A helical minibinder for a Sphingomonas HxlR family regulator

The starting design is an 88-residue minibinder that lays its first two helices against a DNA-binding HxlR family transcriptional regulator from Sphingomonas. All structures and binding effects described here are computed, not measured.

Target sequence: MSEAAAIDPAISADDPLEPLEGRWVLRILICLNAGAHRFADLRSAIPRVSANILTDRLRTLECAGLVERRYLPAPYASHVYALTEVATSLKTTLDGLASWRASQSKMSIPSRRPGKEQSR

Starting design: HSSSSSSEEEDEEIERAINALIDIGLALNLLFRRARSSSSSESSQRKLRRLFREFAESLDEIARKNSRRLSRKAFRRLRRFRRLVRSA

Backbone model:
């Protein structure tokens, strides 16, 4: 009796964590792990996030001490969001997760066919 | 003794952040378990296990820094999560 059905709906091509409530939190953390971002830059880097959702999630992360708002003086004269010192413990994990995800996506490949030698 | 009504909103936000981090940790555990049962490469299994354990350590640190502001429900979820980490 074998029930080896391919049941892997949780591993989607887009994001294996897509069904989870924390998916926006994860994406924000990954972006800020690469560097501080303005609000508009985060929106551009996270497709499909609405301004309301991004505002709410950033506030949540600020309250938990994972994200802080900084003011950049001229020439930017604008606020950016950055990971805090508390979030430093996540940095290595976020780096590793991003690298692992990239290696999984890249696996799919057109195999390289060996050249066939032709004596003509 | 001390009471601060303005911090109730902060407590709710901190709770939501911790719950979101726990969700990420549970997803990492699920990916790790699937890699073990589907005979993924040993290299992939070891990497997922390391990421899961490193994330768990970070989550514990963040939870400790916020421990006085977390609900019993959040502590119960954290305790269950820690048990999964120890068994990995």
């Amino acid at each position: 009796m074998s029930e080896a059905a391919a049941i892997d709906p949780a591993i989607s091509a887009d994001d294996p964590l897509e069904p989870l409530e924390g998916r926006w939190v994860l994406r924000i953390l990954i972006c800020l792990n690469a560097g501080a971002h303005r609000f508009a830059d985060l929106r551009s880097a996270i497709p499909r996030v609405s301004a309301n959702i991004l505002t709410d999630r950033l506030r949540t992360l600020e309250c938990a001490g994972l994200v802080e708002r900084r003011y950049l003086p001229a020439p930017y004269a604008s606020h950016v969001y950055a990971l805090t010192e508390v979030a430093t413990s996540l940095k290595t994990t976020l780096d590793g997760l991003a690298s692992w995800r990239a290696s999984q996506s890249k696996m799919s490949i057109p195999s390289r066919r060996p050249g066939k030698e032709q004596s003509r | 003794h001390s009471s601060s009504s303005s911090s109730e909103e902060e407590d709710e936000e901190i709770e939501r952040a911790i719950n979101a981090l726990i969700d990420i940790g549970l997803a990492l555990n699920l990916l790790f378990r699937r890699a073990r049962s589907s005979s993924s490469s040993e290299s992939s299994q070891r990497k997922l296990r390391r990421l899961f354990r490193e994330f768990a350590e970070s989550l514990d640190e963040i939870a400790r820094k916020n421990s006085r502001r977390l609900s019993r429900k959040a502590f119960r979820r954290l305790r269950r999560f820690r048990r999964l980490v120890r068994s990995a």

Binder helix 1 runs from the target's T60 and C63, past V25 and L26, to P16 and W100. Helix 2 lies along the target's S89 to W100 stretch. Each mutant is compared with the parent sequence, meaning the best design so far, and its edits carry forward only where stated.

S58G+I62V alters helix 2, where S58 hydrogen-bonds to the backbone of target S89 and I62 rests on target L66 and L90. The pair is predicted to diminish binding. No reliable pose emerges, but both edits remove side-chain bulk, and glycine may also loosen the helix.

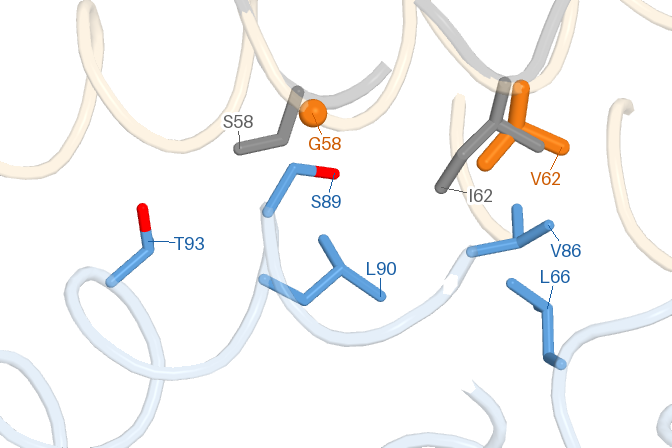
S58G+I62V is overlaid on the parent pose near target L66, S89 and L90, with old side chains gray, new ones orange and target residues blue. Only one of the repeated predictions is pictured each time, with dashes for its possible hydrogen bonds; the description keeps to bonds found in a majority of the models.

In L28I+K47Q, the original leucine touches target L97, while the lysine hydrogen-bonds to target S99 and leans on W100. This mutant is predicted to boost binding greatly and becomes the parent sequence. I28 and Q47 keep the packing partners, without the S99 bond. The binder shifts: its R16 gains target C63, its I24 reaches target L29, and its E13 leaves target T60 and C63. The new seating may explain the gain, though neither edit can be credited alone.

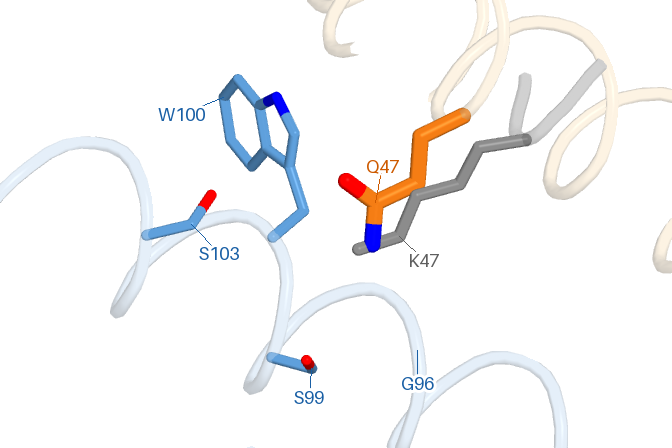
K47Q is shown with target G96, S99, W100 and S103.

A27F+R80I replaces an alanine lying against target G22 and a helix 3 arginine that grazes target D14. The prediction is diminished binding. F27 meets target L26, I80 has no lasting contact, and the pose moves. A rigid ring may be awkward here, or the lost arginine may matter.

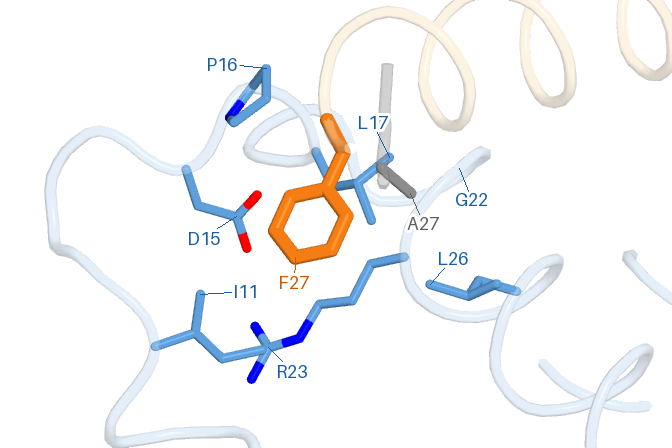
A27F is shown near target L17, G22, R23 and L26.

L51N changes a helix 2 leucine seated on target G96 and L97. It is predicted to diminish binding sharply, and the binder can no longer be placed with confidence. A short, polar amide is probably a poor cover for this nonpolar patch.

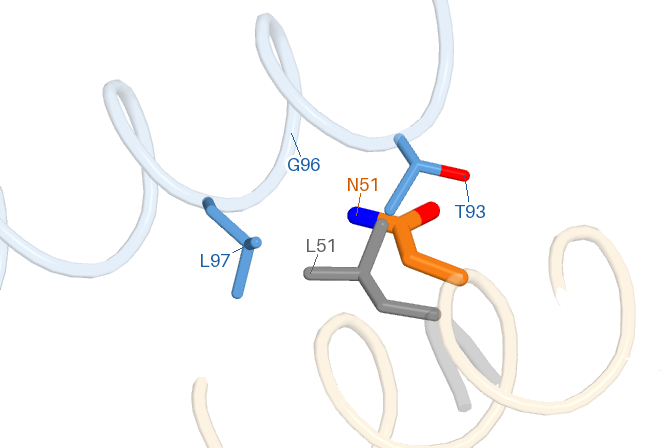
L51N is overlaid on the parent pose beside target T93, G96 and L97.

R16V replaces the helix 1 arginine that lies on target C63 and A64 and hydrogen-bonds to the C63 backbone. This edit is predicted to diminish binding. Valine still touches both residues, so the likely cost is the hydrogen bond, which its side chain cannot make.

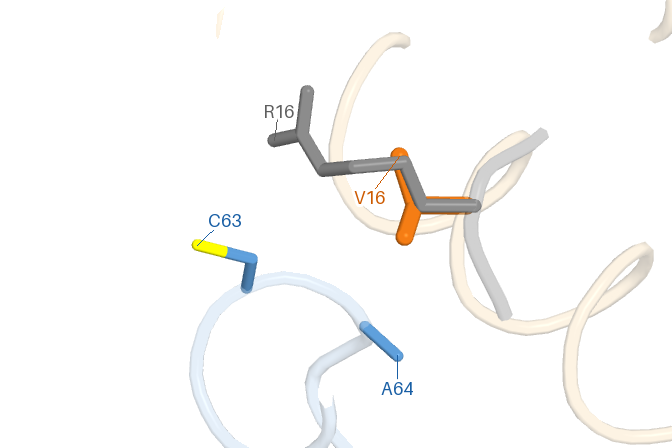
R16V is shown with target C63 and A64.

L21Q+L84N changes two leucines, one against target L90 and the other in helix 3 with no persistent target partner. Together the edits are predicted to diminish binding greatly, leaving no dependable pose. Q21 may bury a polar group at the interface, while N84 could disturb the binder's own fold.

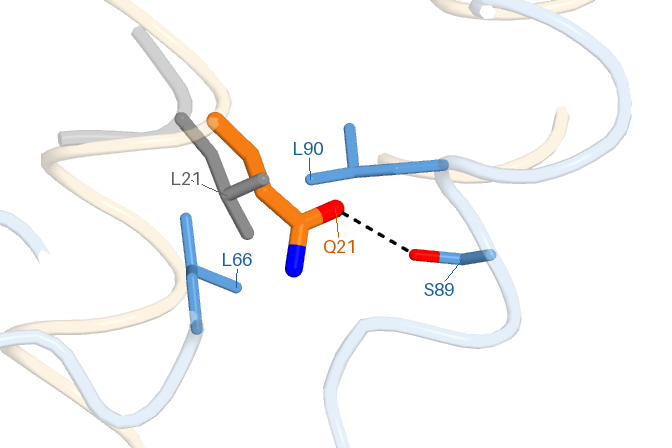
L21Q is shown with target L66, S89 and L90.

I24V takes one carbon from a helix 1 side chain that nestles against target V25 and L29. Predicted binding is greatly diminished. Valine only brushes target V25, L26 and L29, which suggests that this site needs reach as well as nonpolar character.

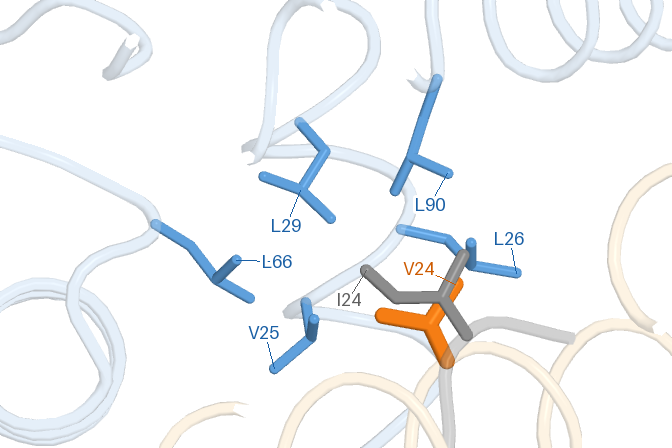
I24V is shown among target V25, L26 and L29.

In L48F+L51E, the outgoing L48 contacts target W100, and the outgoing L51 covers target G96 and L97. The mutant is predicted to diminish binding severely and yields no trustworthy pose. Burying a charge at binder position 51 is a plausible cause, in line with L51N, although F48 may contribute.

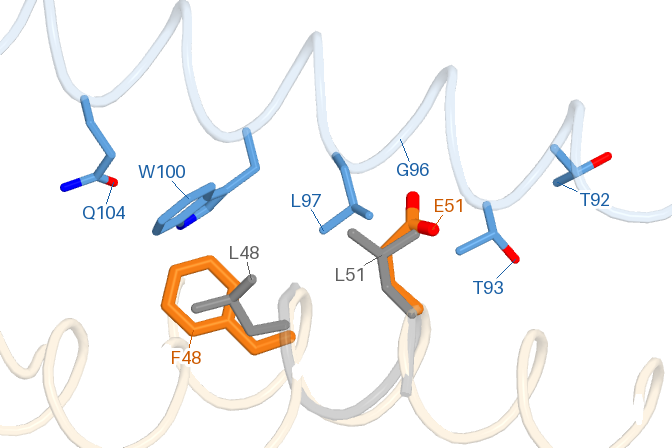
L48F+L51E is overlaid on the parent pose near target G96, L97 and W100.

L31M+R34Q edits helix 1 where L31 touches target W100 and R34 sits near the similarly charged target R23. The computation points to strongly diminished binding. M31 keeps the tryptophan contact, Q34 skims target P16, and binder R16 loses its bond to target C63. That distant loss may contribute, but the local contacts do not explain so large a drop.

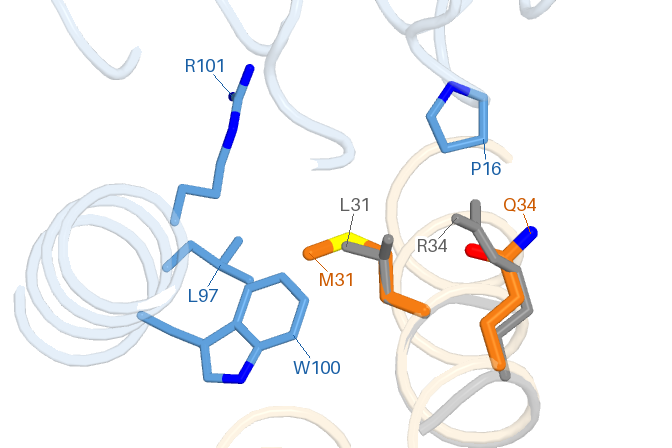
L31M+R34Q is shown near target P16 and W100, with the old binder overlaid on the new pose.

S58T adds a methyl group to a serine that now only grazes target S89. It is predicted to boost binding and joins the parent sequence. T58 sits firmly against S89, and binder L31 picks up target L17. The extra bulk probably fills a small gap while preserving the hydroxyl.

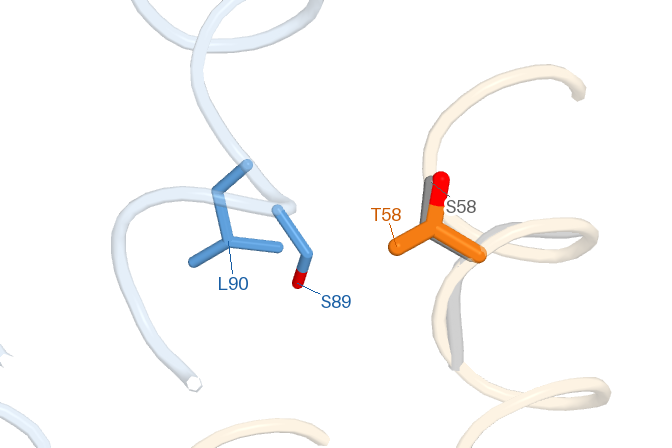
S58T is shown with target S89 and L90, with the old binder overlaid on the new pose.

I24T+I28V shortens two isoleucines that touch target L29 and L97, respectively. The pair is predicted to diminish binding greatly, and its placement is uncertain. Lost nonpolar packing is the likely reason, as with I24V, though the share due to V28 is unknown.

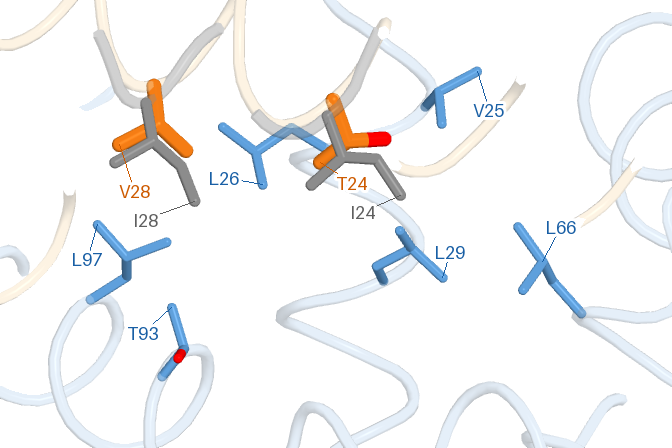
I24T+I28V is shown with target V25, L26, L29 and L97.

R34Q+L48F swaps an arginine now resting on target P19 and the leucine beside target W100. Binding is predicted to diminish steeply, with no reliable pose. Glutamine may lack the arginine's reach, or phenylalanine may crowd the tryptophan. Both edits appeared in earlier unfavorable pairs, but neither is tested alone.

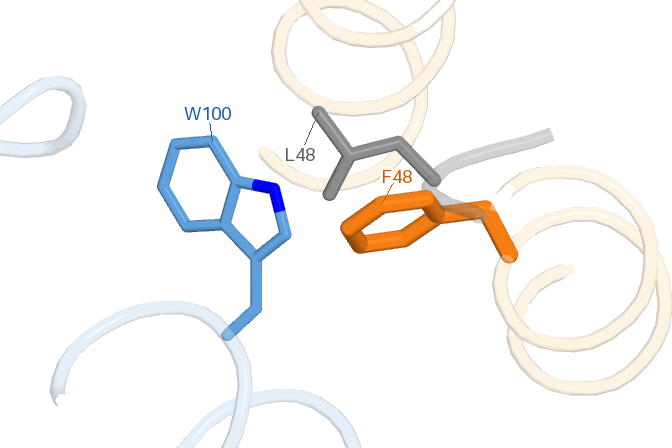
L48F is shown beside target W100.

E54Q+F55Q changes neighbors in helix 2: E54 lightly touches target T92 and T93, and F55 lies on target L90 and T93. These edits are predicted to diminish binding. Q54 settles against T92 and Q55 hydrogen-bonds to T93, while binder L30 and L31 lose target L20 and L17. The new bond may not repay the loss of the ring's packing.

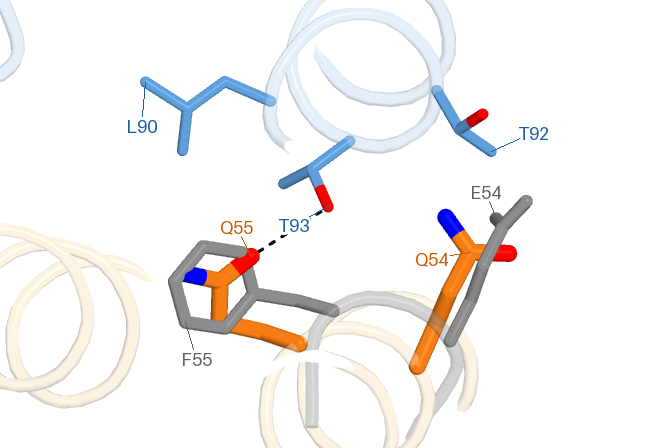
E54Q+F55Q is shown with target L90, T92 and T93.

L21W enlarges a helix 1 residue that contacts target L66 and L90. The modelled effect is greatly diminished binding. Tryptophan keeps both partners, but binder R16 loses its bond to target C63 and binder T58 comes off target S89. The bulky ring probably props the surfaces apart.

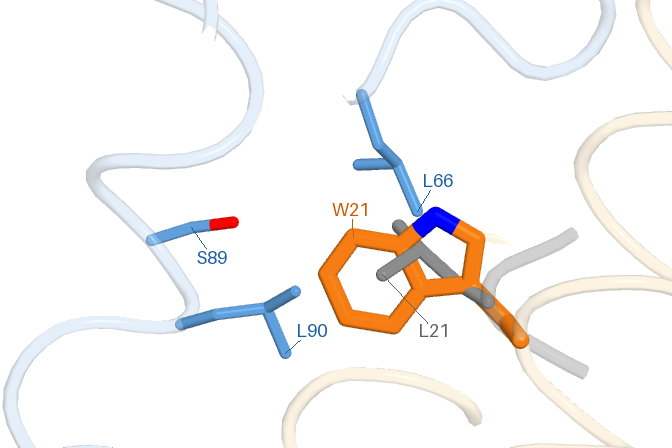
L21W is shown with target L66, S89 and L90.

A17L+A27M extends two helix 1 alanines with only glancing contacts, the first to target A64 and the second to target L20 and L26. The mutant is predicted to boost binding, and both edits enter the parent sequence. Binder L17 reaches target L66 and V86, while M27 lies on target G22 and L26. Either or both may fill spare room, and flexible methionine may fit more easily than the earlier phenylalanine.

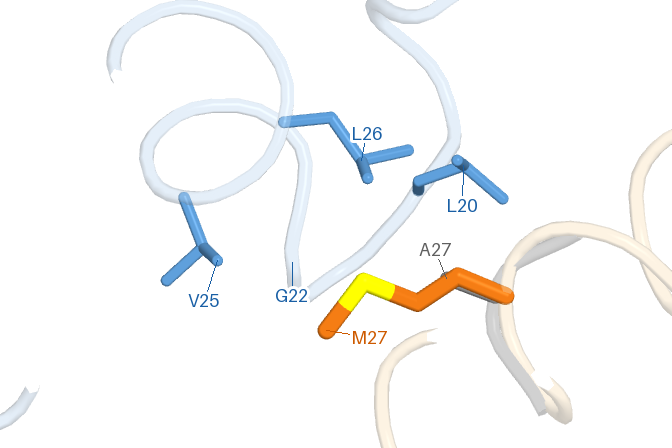
A27M is shown with target L20, G22, V25 and L26.

L17I+L51I changes the branching of two binder leucines, the first on target L66 and V86 and the second on target G96 and L97. Predicted binding is essentially unchanged, so the parent sequence stays. I51 keeps both partners, and I17 keeps V86 while binder A20 takes up target L66. Similar size and nonpolar character appear to suffice.

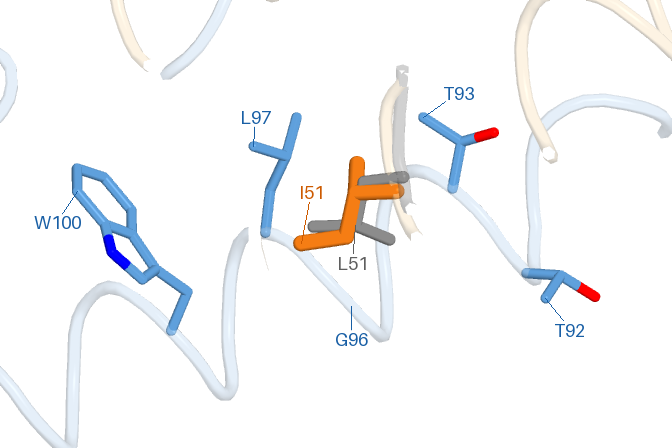
L51I is shown with target T93, G96, L97 and W100.

The best design overall carries A17L+A27M+L28I+K47Q+S58T. Together these edits are predicted to boost binding greatly over the start, with a confidently modelled interface.

Final design: HSSSSSSEEEDEEIERLINALIDIGLMINLLFRRARSSSSSESSQRQLRRLFREFAETLDEIARKNSRRLSRKAFRRLRRFRRLVRSA

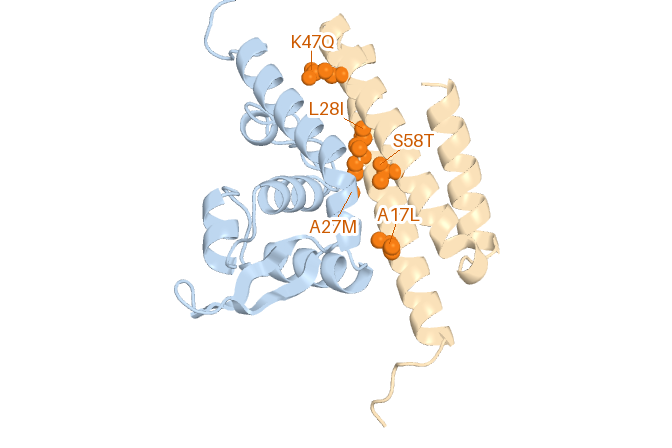
The whole final complex shows the target in pale blue and the binder in pale orange, with side chains that differ from the start as orange spheres.

Against this target, the predictions favor a closely fitted, mostly nonpolar face across two helices. On binder helix 1, that means leucine or isoleucine at 17 near target V86, leucine at 21 on target L66 and L90, and isoleucine at 24 reaching target L29. Methionine at 27 on target G22 and L26 and isoleucine at 28 on target L97 also suit, though each arrived in a pair. Binder R16 supplies a hydrogen bond to the target C63 backbone, and binder L31 and R34 are best retained.

On helix 2, the predictions favor Q47 and L48 against target W100, leucine or isoleucine at 51 over target G96 and L97, phenylalanine at 55 on target L90 and T93, and threonine at 58 on target S89. They disfavor shortening binder position 24, putting tryptophan at 21, replacing R16 with valine, and making 51 polar. Paired edits also caution against glutamine at 21, 34 or 55 and phenylalanine at 27 or 48.